Target, L-fucose mutarotase from Chloroflexota: MRTYGLVINLNDDPKVISEYKKFHKSVWPKVKSDIIDSGITQMKIFIFEATLFMYLEASEDFDFSLLANASKETKEWNKLMSILQVPVSSVKPGEWWHQLEKVYDLKW

Starting nanobody binder, numbered sequentially along the chain: QVQLVESGGGSVQAGGSLRLSCAASGSISSIEVMAWFRQAPGKGREGVAVISDSGKTIDAVKGRFTISQDNAKNTLYLQMNSLKPEDTAMYYCAADTEDDEGSNFLIGGPYDYWGQGTQVTVSS

Predicted complex (target, then binder):
Amino acid sequence: MRTYGLVINLNDDPKVISEYKKFHKSVWPKVKSDIIDSGITQMKIFIFEATLFMYLEASEDFDFSLLANASKETKEWNKLMSILQVPVSSVKPGEWWHQLEKVYDLKW
Amino acid sequence: QVQLVESGGGSVQAGGSLRLSCAASGSISSIEVMAWFRQAPGKGREGVAVISDSGKTIDAVKGRFTISQDNAKNTLYLQMNSLKPEDTAMYYCAADTEDDEGSNFLIGGPYDYWGQGTQVTVSS
């Protein structure tokens, strides 16, 4: 089992934050199935102020490149969400969620 | 290859209006989605508005900015009303295509092509 932490901001506007939360109460079924089919077994998104934290659990053969073959519906979902999001660190144009360094694992 | 060129930026007083344009050229038949982003000094590039190929729109500047598209010319517009000094930023047009380039929805961004930007300055 592989574990990941990722971070991104939302636009710091209460209306944007509220809209993001509304979208995630009814995630499109195909988006959910595409996530599962990629090998992600758990996805939890937490918020503090305008900062989102994503925790993932995935299979041992999972790699982020596997998400590249997502359906048209999932690609549209992500483009709609991208308008609400602000990358925390953009060393390269187009980077979105930032993968966090794991600094402790209980299994060590 | 797709090229995007923004225009219509400039200086305006608070409360004023501007209309930005983004002209797409090159392999434009492959473009599916276009959007506006902006970046102020010292801040990350943030979304302004998107229009999908299904015609759905989302805007991050609620009630003041309107995105539209001229299907015949593949030109994207941003109508900006009731401008505030906080809207001062470089405004970018972005596009995604049908190409199977491996854009993922987490780490890699959702848009493959970006313009060089047009400056909008709103004085108080």
């Amino acid at each position: 089992m592989r574990t990941y932490g990722l971070v991104i901001n939302l636009n710091d506007d209460p209306k944007v934050i509220s809209e993001y939360k509304k979208f995630h109460k009814s995630v499109w079924p195909k988006v959910k199935s595409d996530i599962i089919d990629s090998g992600i077994t758990q996805m939890k998104i937490f918020i503090f102020e305008a900062t989102l934290f994503m925790y993932l659990e995935a299979s041992e053969d999972f790699d982020f490149s596997l998400l590249a073959n997502a359906s048209k519906e999932t690609k549209e979902w992500n483009k709609l969400m991208s308008i609400l999001q602000v990358p925390v660190s953009s060393v390269k144009p187009g980077e979105w969620w930032h993968q966090l360094e794991k600094v402790y694992d209980l299994k060590w | 290859q797709v090229q995007l060129v923004e225009s219509g930026g400039g200086s305006v007083q608070a409360g004023g209006s501007l209309r930005l344009s983004c002209a797409a050229s090159g392999s434009i038949s492959s473009i599916e989605v276009m959007a506006w982003f902006r970046q102020a000094p010292g801040k990350g590039r943030e979304g302004v508005a998107v229009i999908s190929d299904s015609g759905k729109t989302i805007d991050a500047v609620k009630g003041r900015f309107t995105i539209s598209q001229d299907n015949a010319k593949n030109t994207l517009y941003l109508q900006m009303n009731s401008l505030k000094p906080e809207d001062t930023a470089m405004y970018y047009c972005a596009a995604d295509t049908e190409d199977d380039e491996g854009s993922n929805f987490l780490i890699g961004g959702p848009y493959d092509y970006w313009g060089q930007g047009t400056q909008v300055t709103v004085s108080s």

All structures and binding effects here are computed predictions, not measurements.

## Mutant 1

Does mutating the binder's aspartate 100 to leucine tighten its predicted hold?

Prediction: Seemingly not; its grip stays similar. Neither side chain at this CDR3 position touches the target steadily, so the added hydrophobicity probably goes unused. The starting design remains the template, the best so far.

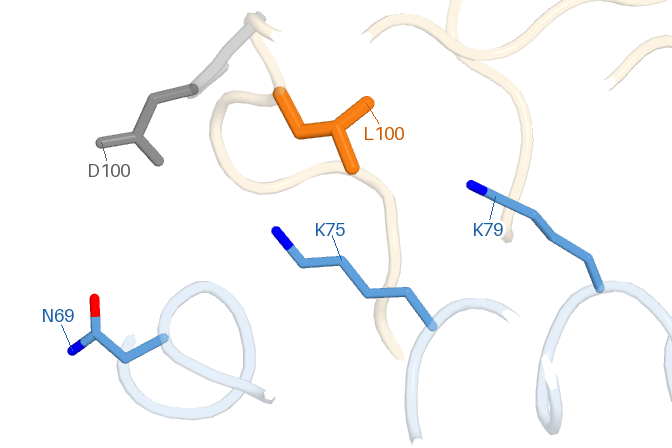
Aspartate 100 (gray) to leucine (orange), with target Asn69, Lys75 and Lys79 (blue). The close-ups each come from a single predicted structure, whose polar contacts are dashed; the text goes by what most predictions agree on, which may be fewer bonds.

## Mutant 2

Does phenylalanine 105 to leucine improve modelled binding?

Prediction: No, binding stays about the same. The CDR3 ring lies against target Ile35, Leu67, Ala70, Thr74 and Asn78, whereas leucine reaches only Leu67. New packing by binder Lys56 and Ile58 may compensate.

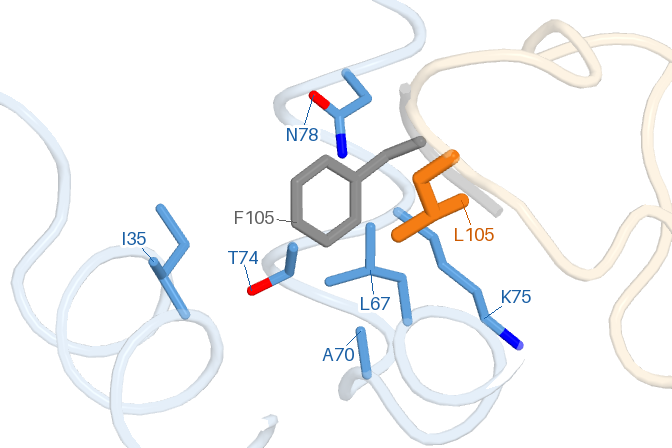
Phenylalanine 105 to leucine, with target Ile35, Leu67 and Asn78.

## Mutant 3

If the template acquires aspartate 53 to glutamate and aspartate 96 to glutamate, where does predicted binding move?

Prediction: Probably nowhere. Position 53 in CDR2 only grazes the target either way. In CDR3, the longer Glu96 keeps the salt bridge to target Lys79 and adds one to Lys75, without evident benefit.

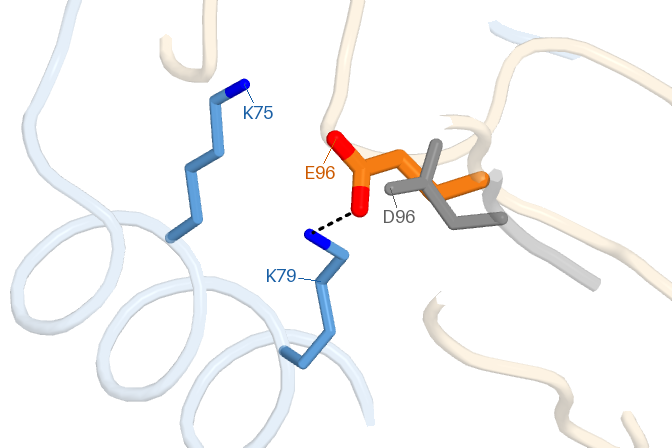
Aspartate 96 to glutamate, with target Lys75 and Lys79.

## Mutant 4

Do valine 50 to tyrosine and glycine 109 to tyrosine push computed affinity up or down?

Prediction: Neither, it seems. In CDR2, Tyr50 adds target Lys79 to valine's contacts with Leu80 and Ile83. In CDR3, Tyr109 keeps the backbone hydrogen bond to target Gly94 and spreads over Pro87, Glu95 and Trp96. More contact need not mean a better design.

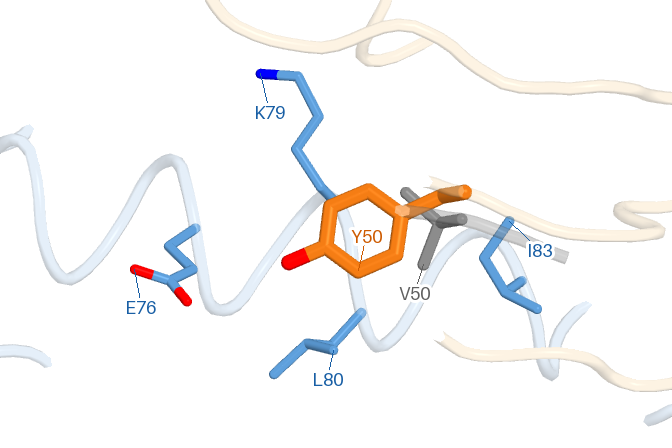
Valine 50 to tyrosine, with target Lys79, Leu80 and Ile83.

## Mutant 5

Do valine 33 to glutamate and proline 110 to glutamate tighten the predicted hold?

Prediction: Seemingly not; the grip loosens. Val33 in CDR1 and Pro110 in CDR3 both rest against target Lys79, with proline also meeting Ser82 and Trp96. The mutant cannot be placed reliably, so a penalty for burying charge is only a guess.

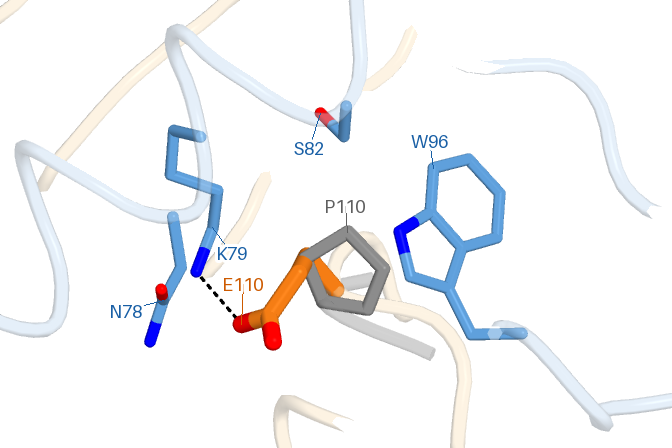
Proline 110 to glutamate, with target Lys79, Ser82 and Trp96.

## Mutant 6

Does serine 103 to threonine improve modelled binding?

Prediction: No, it is essentially unchanged. Either CDR3 residue merely brushes target Ala68, apparently leaving the extra methyl group little to do.

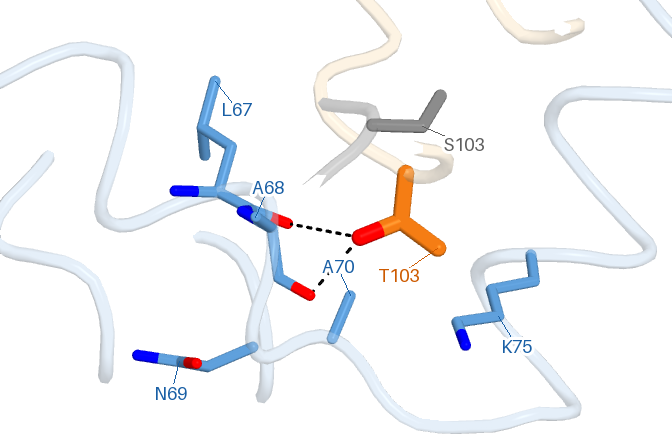
Serine 103 to threonine, with target Leu67 and Ala68.

## Mutant 7

With aspartate 100 to glutamate and phenylalanine 105 to alanine, which way does predicted binding go?

Prediction: It most likely stays flat. Binder position 100 still lacks a steady partner, and Ala105 retains only target Asn78 from the ring's broad patch. With mutant 2, this suggests the ring is dispensable.

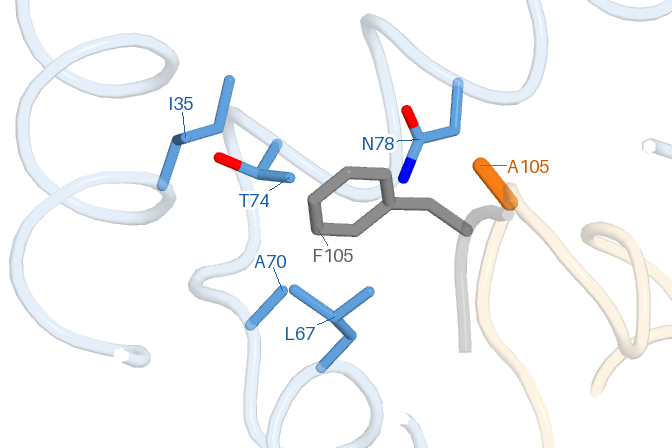
Phenylalanine 105 to alanine, with target Ile35, Leu67 and Asn78.

## Mutant 8

Do serine 54 to threonine and aspartate 100 to glutamate raise or lower computed affinity?

Prediction: Apparently neither. Ser54 in CDR2 hydrogen-bonds to target Glu76, which threonine here only skims, while binder Glu100 finds no lasting contact.

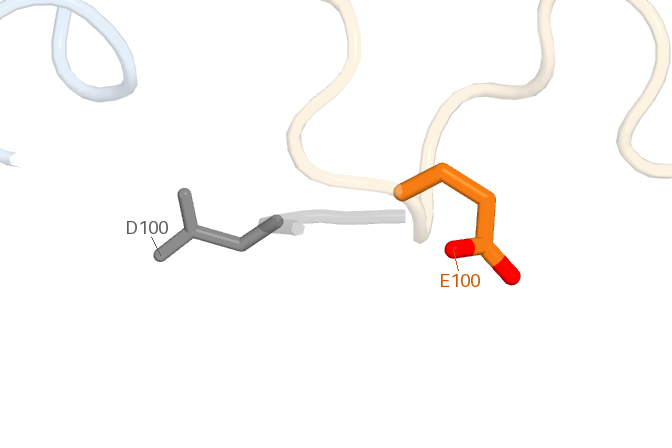
Aspartate 100 to glutamate, the old binder overlaid on the new pose, with no target residue near enough to draw.

## Mutant 9

Does isoleucine 107 to leucine give a tighter predicted hold?

Prediction: Seemingly yes, and this becomes the template. The CDR3 residue keeps its packing against target Phe64 and its backbone hydrogen bond with Trp96, but leaves Leu6. Elsewhere, binder Lys56 gains target Trp28 and Leu80, and binder Ile58 gains Leu84. Moving the side chain's branch may reseat the binder, although the same additions bring no gain in mutant 2.

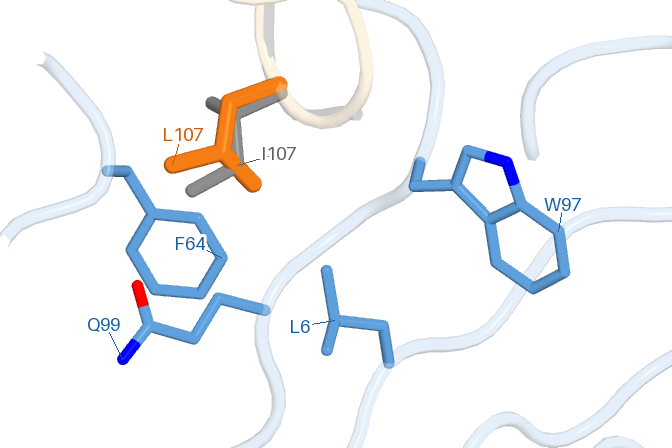
Isoleucine 107 to leucine, with target Leu6 and Phe64.

## Mutant 10

Do lysine 56 to tyrosine and aspartate 96 to alanine improve modelled binding?

Prediction: No, this mutant binds worse. Tyr56 in CDR2 loses lysine's packing against target Trp28 and Leu80, and Ala96 cannot form the salt bridge to target Lys79. Binder Ser54 also loses its hydrogen bond to target Glu76. Either mutation could be responsible.

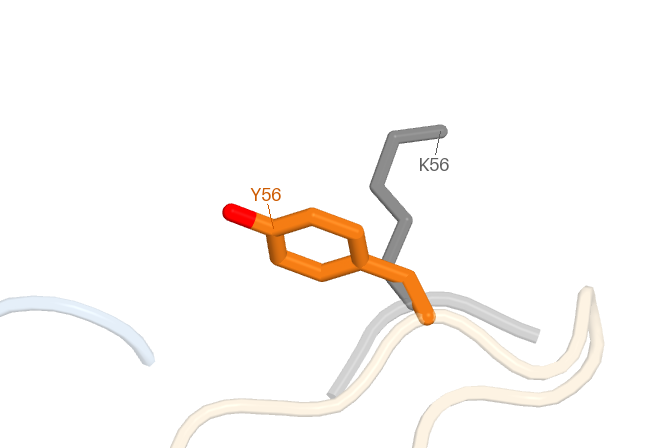
Lysine 56 to tyrosine, the old binder overlaid on the new pose, with no target residue near enough to draw.

## Mutant 11

If the template acquires leucine 106 to isoleucine and proline 110 to aspartate, where does predicted binding move?

Prediction: Upward, most likely, and both mutations join the template. In CDR3, Ile106 keeps target Met54, Leu67 and Trp97 but loses Phe64. Asp110 trades proline's packing for contact with target Gly94 and a backbone hydrogen bond to Lys79. An acid may suit this lysine-rich neighborhood, but neither mutation is tested alone.

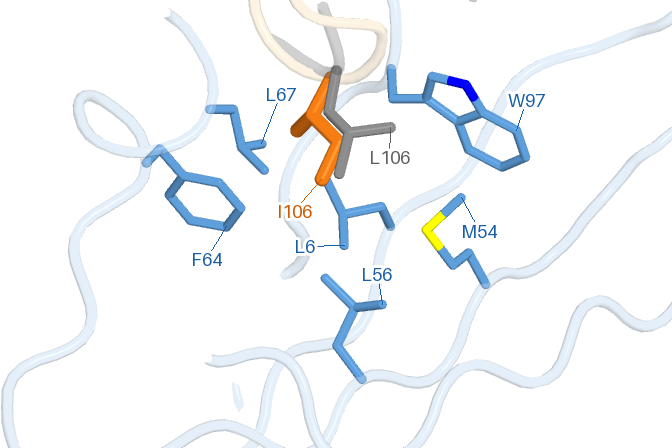
Leucine 106 to isoleucine, with target Met54, Phe64, Leu67 and Trp97.

## Mutant 12

Does tyrosine 111 to aspartate push computed affinity up or down?

Prediction: Far down. Tyr111 in CDR3 lies against target Lys79, and the mutant has no dependable pose. A short acid probably cannot replace a ring packed along lysine's hydrocarbon stem, despite the complementary charge.

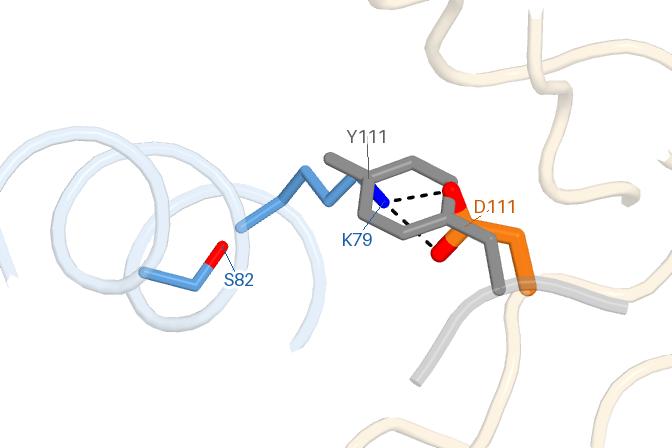
Tyrosine 111 to aspartate, with target Lys79 and Ser82.

## Mutant 13

Does isoleucine 58 to phenylalanine tighten the predicted hold?

Prediction: Seemingly not; the grip loosens greatly. Ile58 in CDR2 fits against target Phe23, Leu80, Ile83 and Leu84. Phenylalanine swaps Leu80 for Glu19, and binder Ile106 loses its backbone hydrogen bond with target Trp97. The ring may be too bulky, shifting the binder.

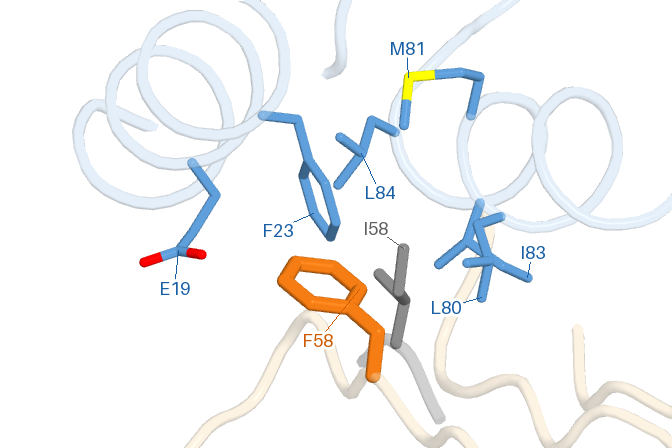
Isoleucine 58 to phenylalanine, with target Glu19, Phe23, Leu80, Ile83 and Leu84.

## Mutant 14

Do serine 54 to threonine and aspartate 59 to glycine improve modelled binding?

Prediction: Yes, binding goes up, and both CDR2 mutations enter the template. Thr54 keeps the hydrogen bond to target Glu76 and adds packing, while binder Lys56 gains a salt bridge there. Gly59 removes an acid near target Glu19, possibly easing repulsion. Credit is uncertain, especially as Thr54 also appears in the neutral mutant 8.

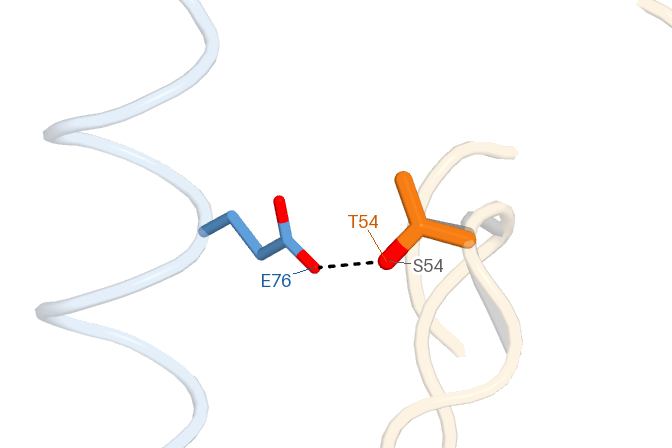
Serine 54 to threonine, with target Glu76.

## Mutant 15

With phenylalanine 105 to valine and tyrosine 111 to aspartate, which way does predicted binding go?

Prediction: Steeply downward, most likely. The template's rings meet target Asn78 and Lys79 respectively, while the mutant's placement is uncertain. Asp111 is the likelier cause, given its effect alone in mutant 12.

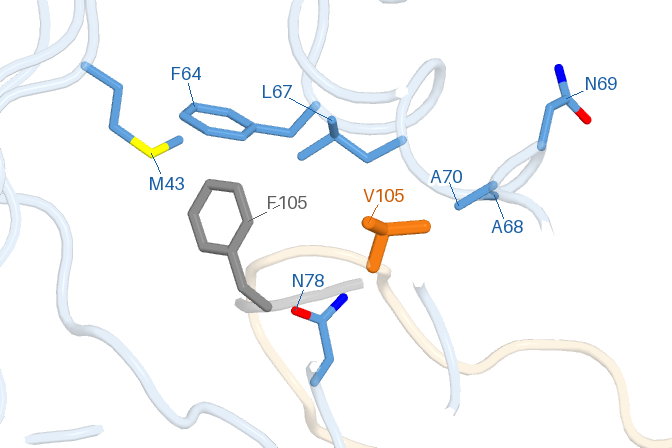
Phenylalanine 105 to valine, the mutant overlaid on the template's pose, with target Leu67 and Asn78.

## Mutant 16

Do glycine 59 to alanine and leucine 107 to valine raise or lower computed affinity?

Prediction: Neither, it seems. Before and after, binder position 59 only grazes target Glu19 and Leu84. Binder Leu107 by now just skims target Gly94 and Trp96, as does valine, so little packing seems at stake.

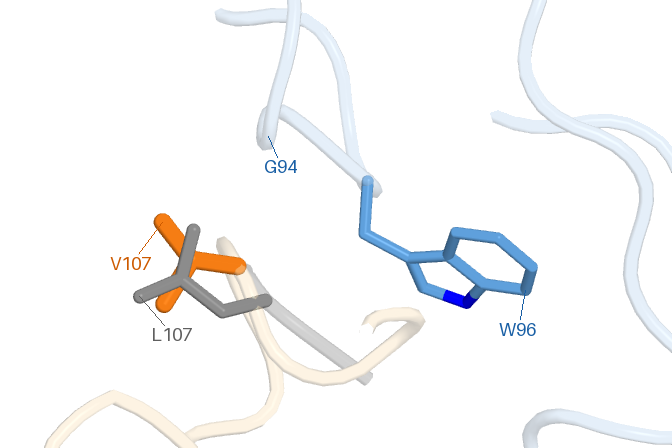
Leucine 107 to valine, with target Gly94 and Trp96.

## Mutant 17

Do aspartate 100 to glutamate and aspartate 110 to glutamate tighten the predicted hold?

Prediction: Seemingly not; the grip stays similar. Binder position 100 loses only a faint touch on target Ala68. Glu110 preserves the backbone hydrogen bond to target Lys79 and adds packing against Gly94. This tolerance casts suspicion on binder Glu33 in mutant 5, though the templates differ.

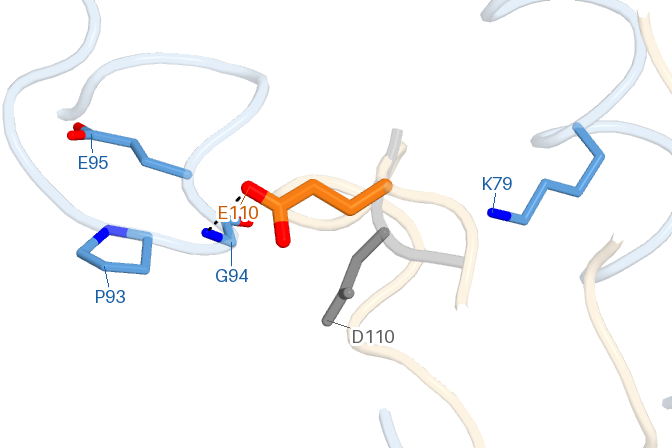
Aspartate 110 to glutamate, with target Lys79 and Gly94.

## Mutant 18

Do aspartate 53 to glutamate and threonine 54 to aspartate improve modelled binding?

Prediction: No, this mutant binds far worse. Binder position 53 loses the salt bridge it now makes with target Lys72, and position 54 loses its hydrogen bond and packing with target Glu76. Repulsion between Asp54 and that glutamate is plausible, but not isolated.

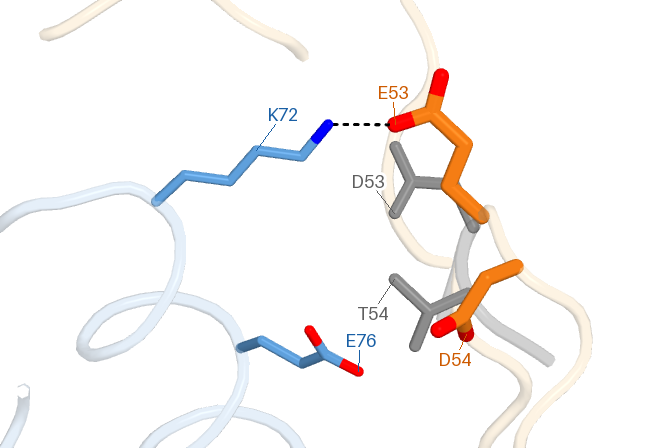
Aspartate 53 to glutamate and threonine 54 to aspartate, with target Lys72 and Glu76.

## What the predictions favor

The best design is mutant 14, predicted to bind far better than the start. It carries serine 54 to threonine, aspartate 59 to glycine, leucine 106 to isoleucine, isoleucine 107 to leucine and proline 110 to aspartate.

Final sequence: QVQLVESGGGSVQAGGSLRLSCAASGSISSIEVMAWFRQAPGKGREGVAVISDTGKTIGAVKGRFTISQDNAKNTLYLQMNSLKPEDTAMYYCAADTEDDEGSNFILGGDYDYWGQGTQVTVSS

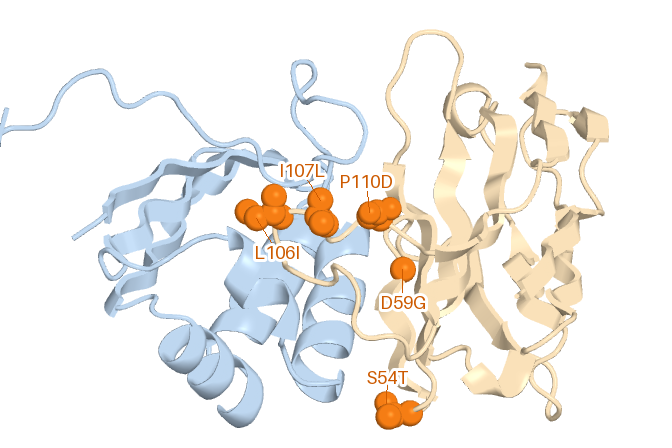
The final complex, target pale blue and binder pale orange, with mutated side chains as orange spheres.

The confidently modelled interface centers on the target's helical stretch from Lys72 to Leu84. Along its charged part, the predictions favor binder acids at 32, 53 and 96 facing target Lys72 and Lys75, a small hydroxyl side chain at 54 and lysine at 56 facing target Glu76, and the binder's Tyr111 ring against target Lys79. Either acid suits binder position 110.

On the hydrophobic surfaces, they favor aliphatic side chains: binder Val50 and Ile58 against target Leu80 and Ile83, and binder Ile106 against target Phe64. Leucine is preferred to isoleucine at binder position 107, where valine is later tolerated, and glycine or alanine suits 59. The mutations tried at 100, 103 and 105 offer no evident gain.

The predictions argue against phenylalanine at binder position 58 and aspartate at 111. Less certainly, because the mutations come paired, they disfavor acids at 33 or 54 and giving up Lys56 and Asp96 together.